Researcher: The target is a transposase zinc-ribbon domain-containing protein from Eubacteriales.

Target sequence: MDTAEMVVDLNELDQDAVIECPYCHKGKTYSYGARGKESCSCYNCKRLVLWDFDRMKAYKARAKKFVR

Starting minibinder sequence: SHVMRELREILRQAKHTLKNALNYSDEQRRIAKELIDNIEFVLKEGLSKEVLKEAIERASEIINRLFRAGLYLMFNLGVIFYKTIKKAYNQ

Computed backbone of the complex, before any changes:
């Protein structure tokens, strides 16, 4: 696991997933060893998506603003 | 050219992500902007060996910062950018 000294060998990094928008099935995000989750609208259909790189899936999302 | 078209598509997705991703901090936005600026640098200056070499070196640093900052959508776009210009550089 790459932790304290972050050196990504970009020449060894291969695509490990293609993640498709759950609404339109046309918007795609390509993963190269990404982790975690991010919410961002699909560039094709503009609907909000949760991109989950841990599960290699995308989910329909409803925006709720977090109170800090 | 084919490379330039690919770079414009990467740029479009990077700008979309910066605009529409939820909960980016100001520092995270600055790092994401560095990737966008590097893509724009290549698009503006062209595909000479000198420009590509400079962009490849910058991309490596920016990608590591994106990963450390947890910006995984932008990280993936950074890797695609890097592989695209590296392939062009080696031709």
């Amino acid at each position: 696991m790459d932790t304290a000294e972050m050196v990504v060998d970009l020449n060894e990094l291969d695509q490990d997933a293609v993640i498709e928008c759950p609404y339109c099935h046309k918007g795609k995000t390509y993963s190269y060893g990404a982790r975690g989750k991010e919410s961002c609208s699909c560039y094709n259909c503009k609907r909000l998506v949760l991109w989950d790189f841990d599960r290699m899936k995308a989910y329909k999302a409803r925006a709720k603003k977090f109170v800090r | 050219s084919h490379v330039m078209r690919e770079l414009r598509e990467i740029l479009r997705q990077a700008k979309h992500t910066l605009k529409n991703a939820l909960n980016y901090s100001d520092e995270q936005r600055r790092i994401a902007k560095e990737l966008i600026d590097n893509i724009e640098f290549v698009l503006k200056e062209g595909l000479s060996k000198e420009v590509l070499k400079e962009a490849i070196e910058r991309a490596s640093e920016i990608i590591n910062r994106l990963f450390r900052a947890g910006l995984y959508l932008m990280f993936n776009l950074g890797v695609i950018f890097y592989k695209t210009i590296k392939k062009a550089y080696n031709q």

Modeller: All structures and binding effects here are computed, not measured.

Researcher: Are Ala21Gly and Leu73Asn together expected to increase the binder's affinity?

Modeller: No, a decrease is expected, so the starting design remains the current lead. In that design, the binder's loop residue Ala21 rests against target Cys40, while Leu73 in helix 4 nestles among target Thr29, Glu38, Cys40, Trp51 and Phe53. The candidate cannot be placed reliably on the target. Polar asparagine probably suits that largely hydrophobic pocket poorly, though glycine may also loosen the loop.

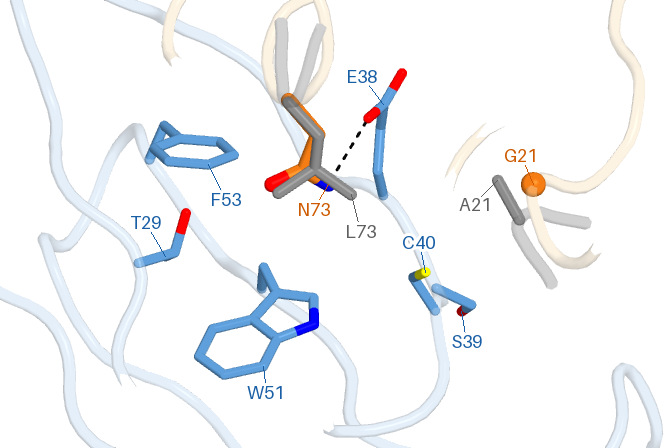
Leu73Asn and Ala21Gly near target Cys40, Trp51 and Phe53, with old side chains gray, new ones orange and target residues blue. Throughout, dashed lines are the polar contacts of just the one model drawn; only those that persist from model to model count as bonds in the text.

Researcher: I need a binder at least as good as the current lead. Does Leu71Ala clear that bar?

Modeller: Yes, it is predicted to surpass it, and becomes the current lead. Either side chain at this loop position only grazes target Glu38. Nearby, binder Phe75 gains contact with target Tyr32, and binder Tyr72 loses target Gly36. Trimming the loop may let helix 4 settle differently, but the position's own contacts don't explain the gain.

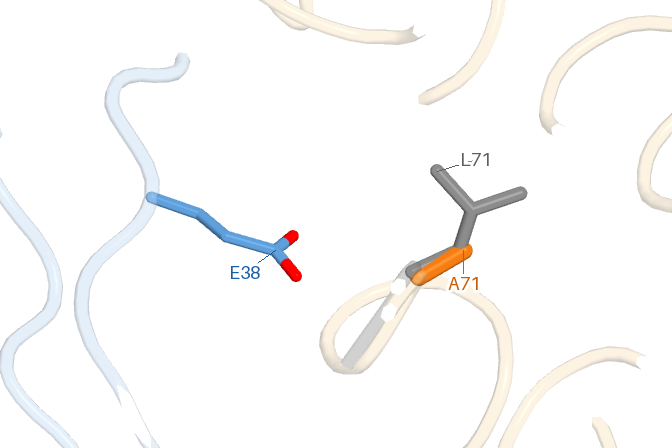
Leu71Ala beside target Glu38.

Researcher: Imagine a candidate differing from the current lead only by Asn23Asp and Ile63Ala. How would its affinity compare?

Modeller: Its predicted affinity is higher, so both replacements carry forward. In the binder's loop, Asn23 has no consistent partner, and Asp23 just brushes target Ser39. In helix 3, alanine keeps isoleucine's contact with target Leu10. Binder Phe75 trades target Val8 for Leu10, and binder Tyr82 gains packing against target Asn11. The smaller residue may give Leu10 room, though neither replacement can take sole credit.

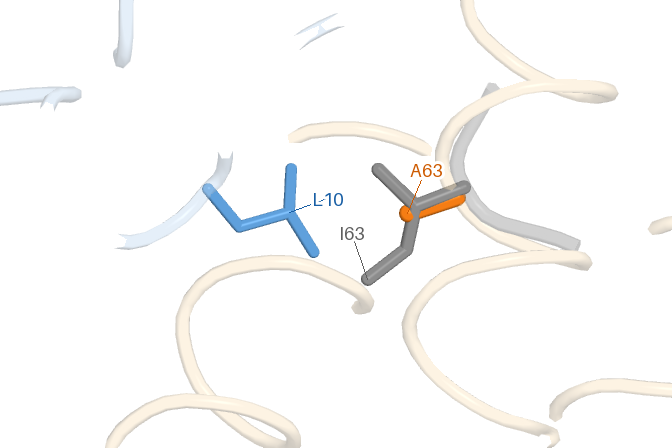
Ile63Ala beside target Leu10.

Researcher: Where does Ala21Tyr with Phe75Lys land relative to the current lead?

Modeller: Far below it in the predictions. Phe75, in helix 4, lies against target Leu10, Leu13 and Tyr32, whereas lysine offers only a hydrogen bond to Tyr32's backbone. The new Tyr21 reaches beyond target Cys40 to Glu38 and Ser39, while binder Leu22 and Tyr24 lose their hydrogen bonds to Ser39 and Glu38, respectively. Both lost hydrophobic packing and a disturbed loop could contribute.

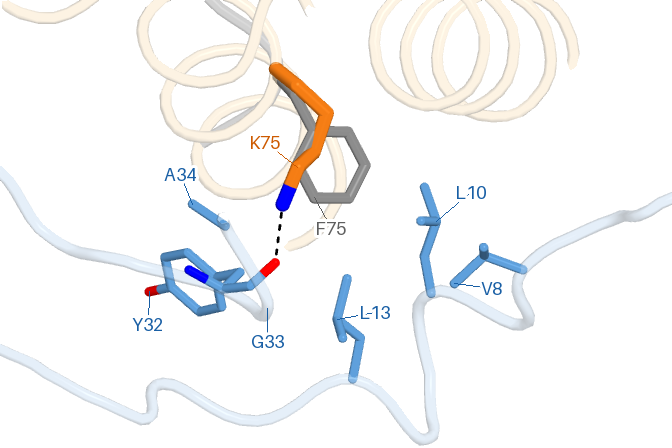
Phe75Lys with target Leu10, Leu13 and Tyr32.

Researcher: Evaluate how Asn76His affects the binder.

Modeller: It is predicted to underperform the current lead. From helix 4, Asn76 hydrogen-bonds to the backbone of target Tyr30 and Tyr32. Histidine touches both residues and target Thr29 but makes neither bond, and binder Val79 and Ile80 lose packing too. A compact amide, able to donate and accept hydrogen bonds, seems to fit this stretch of backbone better than a ring.

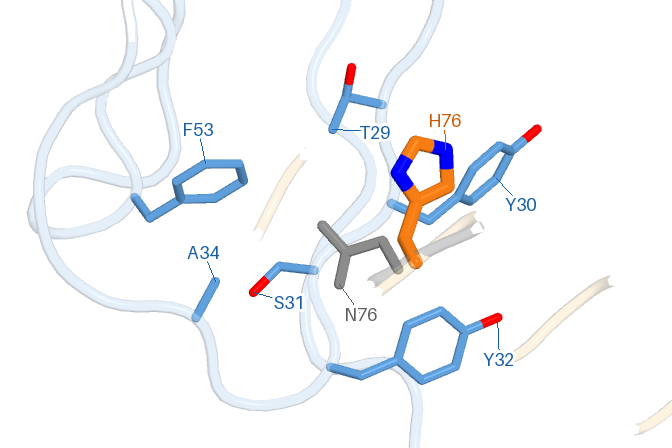
Asn76His with target Thr29, Tyr30, Ser31 and Tyr32.

Researcher: Are Asn64Tyr and Tyr72Leu expected to increase affinity?

Modeller: No, a decrease is expected. Asn64 in helix 3 hydrogen-bonds to the backbone of target Val8; tyrosine instead bonds to target Glu5 and leans on Met6. In helix 4, Leu72 keeps tyrosine's contacts with target Ala34 and Phe53 and its backbone bond to Glu38, but exchanges packing against Arg35 for Gly36, Lys37 and Glu38. Losing the Val8 bond may matter, although the two effects aren't separated.

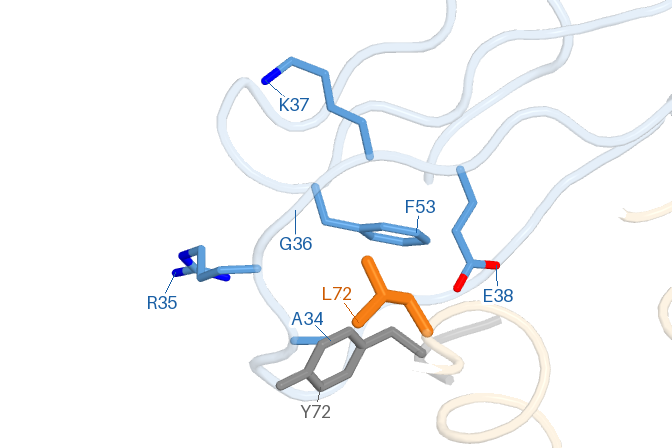
Tyr72Leu with target Ala34, Arg35, Glu38 and Phe53.

Researcher: Is a candidate with only Asn64Val at least as good as the current lead?

Modeller: No, it is predicted to fall short. Asparagine touches target Val7 and Val8 and bonds to the latter's backbone, while valine holds no lasting contact. Its side chain cannot form hydrogen bonds, which suggests that the amide helps secure this target loop.

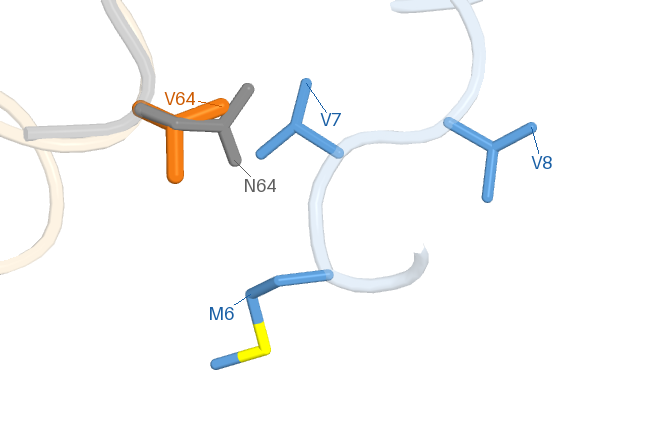
Asn64Val with target Met6, Val7 and Val8.

Researcher: Suppose the only difference is Leu22Lys. How would affinity compare?

Modeller: Predicted affinity is roughly unchanged, and the current lead keeps leucine. Both residues at this loop position contact target Ser39 and Leu48 and share a backbone-to-backbone hydrogen bond with Ser39. That bond needs no particular side chain, and lysine's long carbon stem can plausibly stand in for leucine.

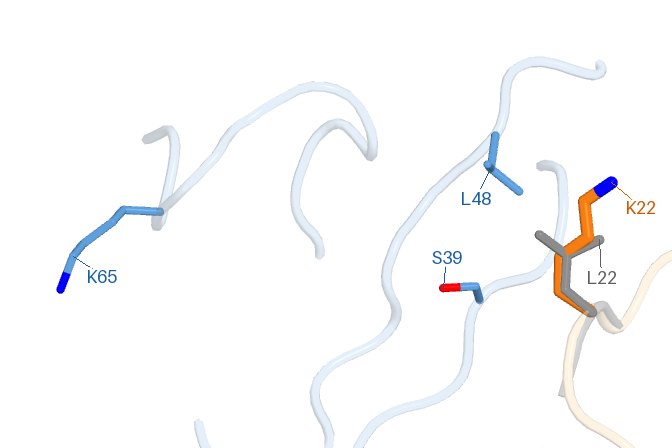
Leu22Lys with target Ser39, Leu48 and Lys65.

Researcher: Where does the candidate with Asn76Leu and Lys86His land?

Modeller: Far below the current lead, by prediction. Leu76 touches target Tyr30, Tyr32 and Phe53 but lacks asparagine's bonds to the target backbone. Farther along helix 4, Lys86's hydrogen bond to target Asn11 gives way to a faint histidine contact. Binder Phe75 also loses target Leu10 and Leu13. Given the Asn76His result, the missing backbone bonds are a likely contributor.

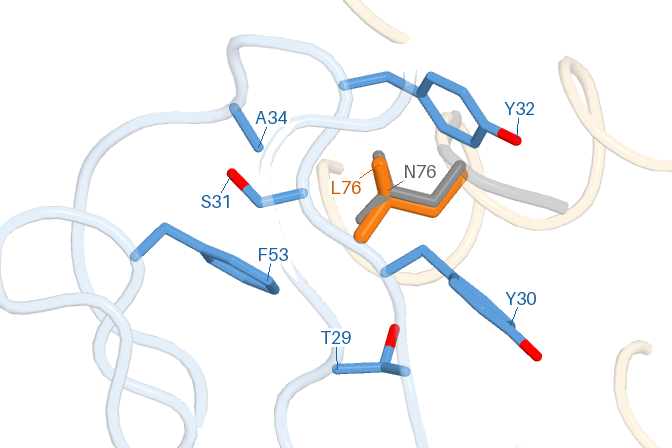
Asn76Leu with target Tyr30, Tyr32 and Phe53.

Researcher: Evaluate Phe67Tyr against the current lead.

Modeller: It probably matches it in modelled affinity, and isn't adopted. This helix 3 ring keeps its contact with target Val8 and adds Met6. Elsewhere, binder His16 gains target Cys42 while binder Phe75 loses target Leu10. The added hydroxyl finds no hydrogen-bond partner on the target, which may be why it brings no advantage.

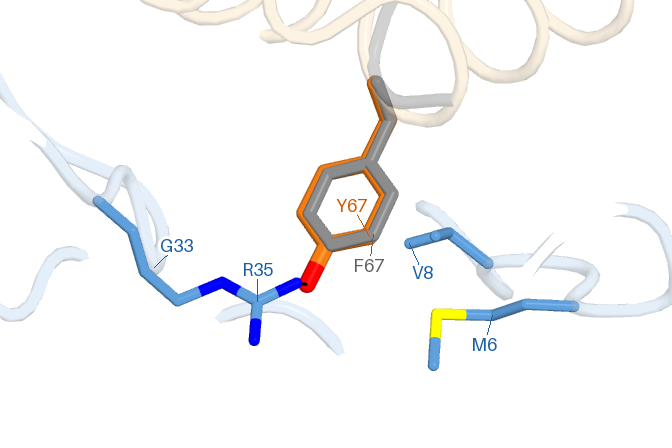
Phe67Tyr with target Met6 and Val8.

Researcher: Is Ala63Val expected to increase affinity?

Modeller: No, a decrease is expected. Valine still meets target Leu10, but binder Phe75 loses target Leu10 and Leu13, and binder Arg68 loses target Ala4. Like the original isoleucine, valine branches close to the backbone, so it may crowd this spot or suit the helix less well than alanine.

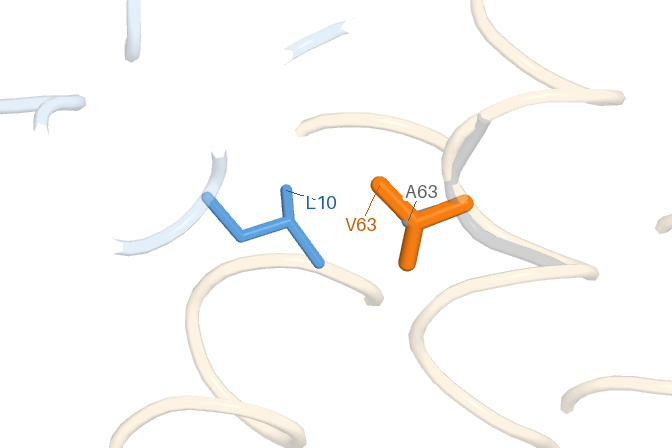
Ala63Val beside target Leu10.

Researcher: Does His16Tyr with Tyr82Ser at least match the current lead?

Modeller: No, its predicted affinity falls short. In helix 1, Tyr16 retains much of histidine's contact with target Ser41, Tyr43 and Lys46, but bonds to the backbone of Cys42 instead of Ser41's. In helix 4, Tyr82 covers target Leu10 and Asn11 and hydrogen-bonds to Asn11, whereas serine scarcely reaches Leu10. Removing that ring looks costly, though either replacement could be responsible.

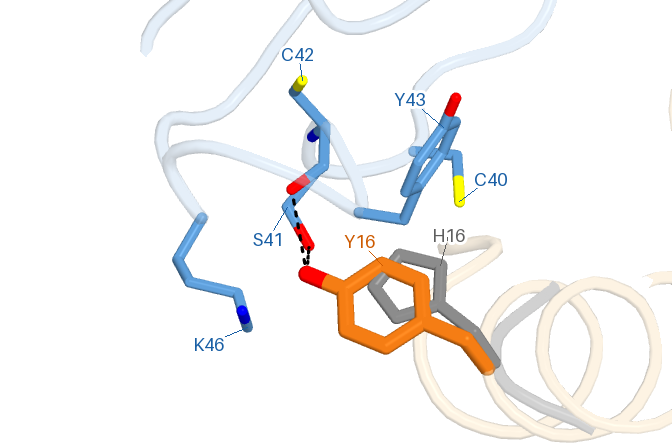
His16Tyr with target Ser41, Cys42, Tyr43 and Lys46.

Researcher: Imagine the current lead with Asn64Trp and Val79Trp. How would its affinity compare?

Modeller: It is predicted to be far lower. Trp64 touches target Met6 and Val8 without asparagine's bond to the backbone. In helix 4, Trp79 adds target Leu10 to valine's partners, Leu13 and Tyr32. Meanwhile, binder Asn76 loses its bond to Tyr32, and binder Tyr82 its bond to target Asn11. The bulky rings may push these polar partners out of alignment.

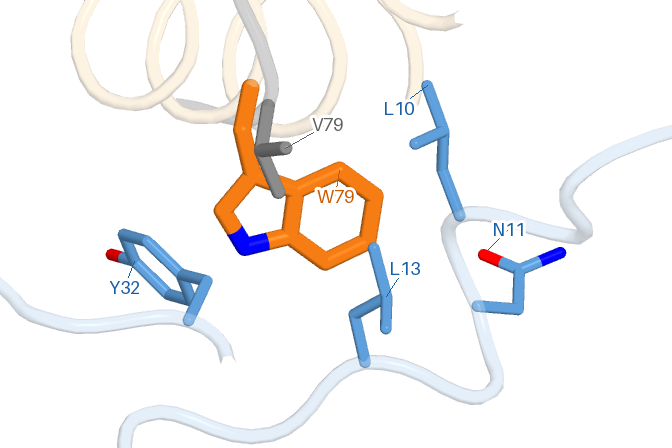
Val79Trp with target Leu10, Asn11, Leu13 and Tyr32.

Researcher: Where does Ala21Ile land relative to the current lead?

Modeller: On par in the predictions, so alanine stays. Isoleucine meets target Cys40 just as alanine does, while binder Leu73 loses its contact with that cysteine. The extra bulk appears to redistribute packing without improving it.

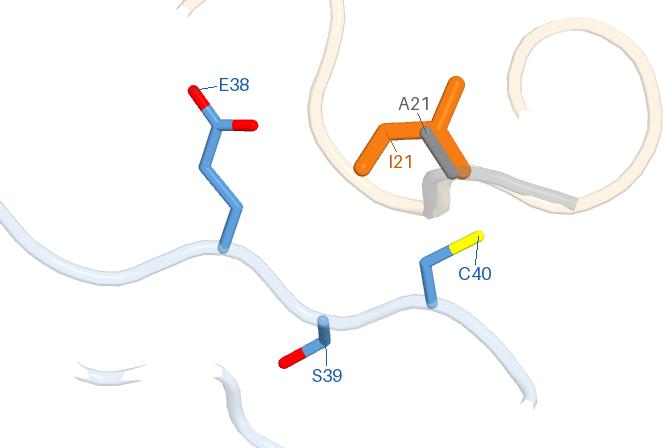
Ala21Ile with target Glu38, Ser39 and Cys40.

Researcher: Evaluate Leu73Glu together with Val79Met.

Modeller: This candidate is predicted to underperform the current lead by a wide margin. No dependable bound arrangement emerges, so its contacts are unknown. Glutamate would bring a negative charge into leucine's pocket by target Trp51 and Phe53, close to the acidic Glu38. That seems the likelier problem, but methionine might also disturb Val79's fit against target Leu13 and Tyr32.

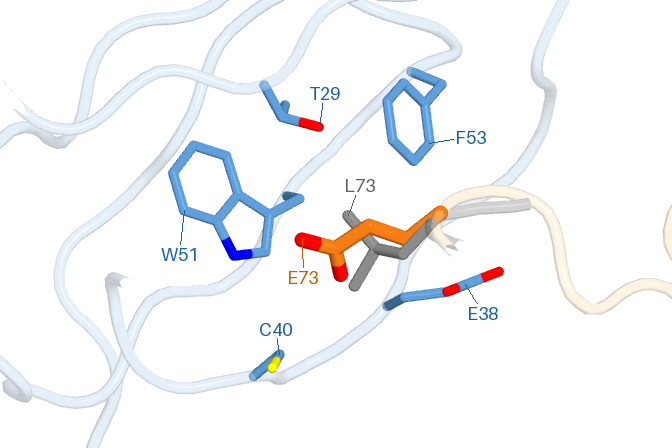
Leu73Glu laid onto the current lead's pose, with target Glu38, Trp51 and Phe53.

Researcher: Is Leu22Gln expected to increase affinity?

Modeller: No change is expected, and leucine stays. Glutamine preserves the backbone bond with target Ser39 and the packing against Ser39 and Leu48. As with lysine, backbone placement seems to count for more here than side-chain polarity.

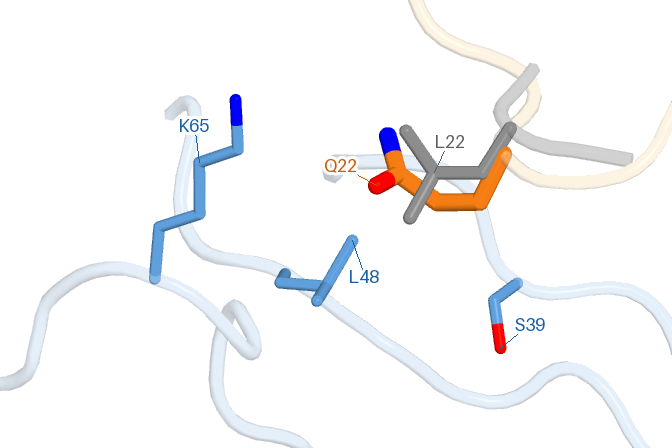
Leu22Gln with target Ser39, Leu48 and Lys65.

Researcher: With the current lead as the bar, does Lys86Glu clear it?

Modeller: Yes, it is predicted to match it, though it isn't carried forward. Lysine's hydrogen bond to target Asn11 disappears, leaving only a glancing contact. Since even a charge reversal is tolerated, that bond probably contributes little, which also points toward Asn76Leu as the main cost in the earlier pairing with Lys86His.

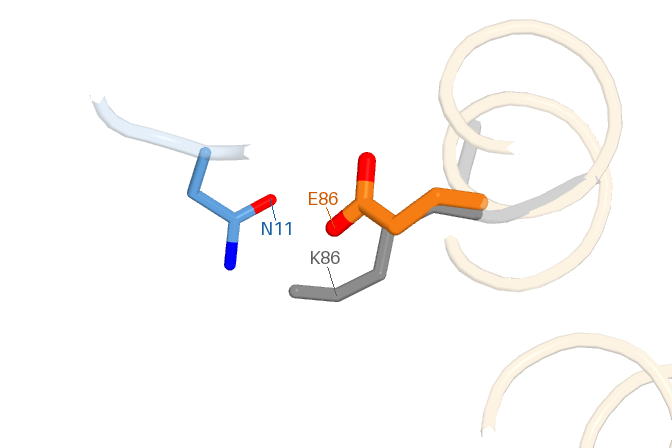
Lys86Glu beside target Asn11.

Researcher: Imagine a candidate differing only by Phe67Arg. How would its affinity compare?

Modeller: Its predicted affinity is higher, and it becomes the current lead. Arginine keeps the contact with target Val8 and adds a hydrogen bond to the backbone of target Thr3, which neither phenylalanine nor tyrosine makes. Its long stem and polar tip seem to serve both purposes. Binder His16 also gains target Cys42, while binder Arg12, Asn64 and Phe75 lose packing against target Tyr43, Val8 and Leu10, respectively.

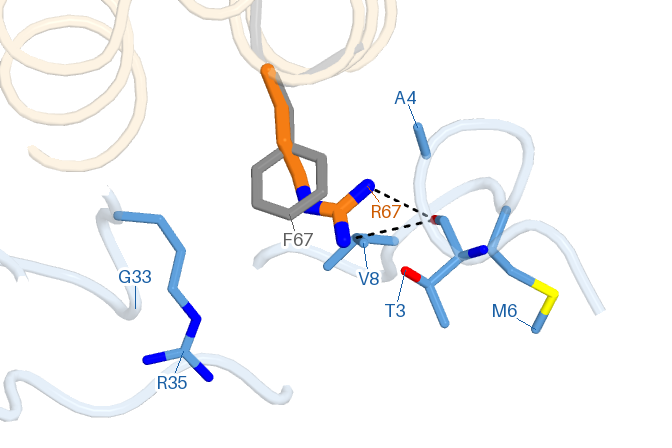
Phe67Arg with target Thr3, Ala4, Met6 and Val8.

Researcher: Which design is best overall?

Modeller: The one combining Asn23Asp, Ile63Ala, Phe67Arg and Leu71Ala. It is predicted to be far better than the start, with a confidently modelled interface.

Final sequence: SHVMRELREILRQAKHTLKNALDYSDEQRRIAKELIDNIEFVLKEGLSKEVLKEAIERASEIANRLRRAGAYLMFNLGVIFYKTIKKAYNQ

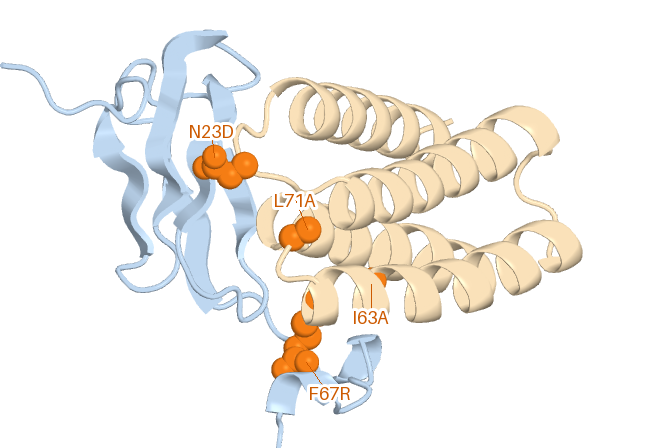
The whole final complex, with the target pale blue, the binder pale orange and side chains that differ from the start as orange spheres.

Researcher: What does this target want from a binder?

Modeller: The predictions favor hydrophobic packing from helix 4: Leu73 in the pocket by target Trp51 and Phe53, Phe75 and Val79 against target Tyr32, and Tyr82 over target Leu10. That evidence comes from paired replacements, so individual contributions are uncertain. Single replacements support side chains that hydrogen-bond to the target's backbone: binder Asn76 to Tyr30 and Tyr32, binder Asn64 to Val8, and binder Arg67 to Thr3.

Small alanine is favored at binder positions 63 and 71. Position 22 tolerates long polar residues while keeping its backbone bond, position 21 accepts isoleucine, and position 86 accepts glutamate. The predictions argue against polar or charged residues at 73, lysine at 75, branching at 63, paired tryptophans at 64 and 79, and giving up the hydrogen bonds of Asn64 or Asn76 for extra bulk.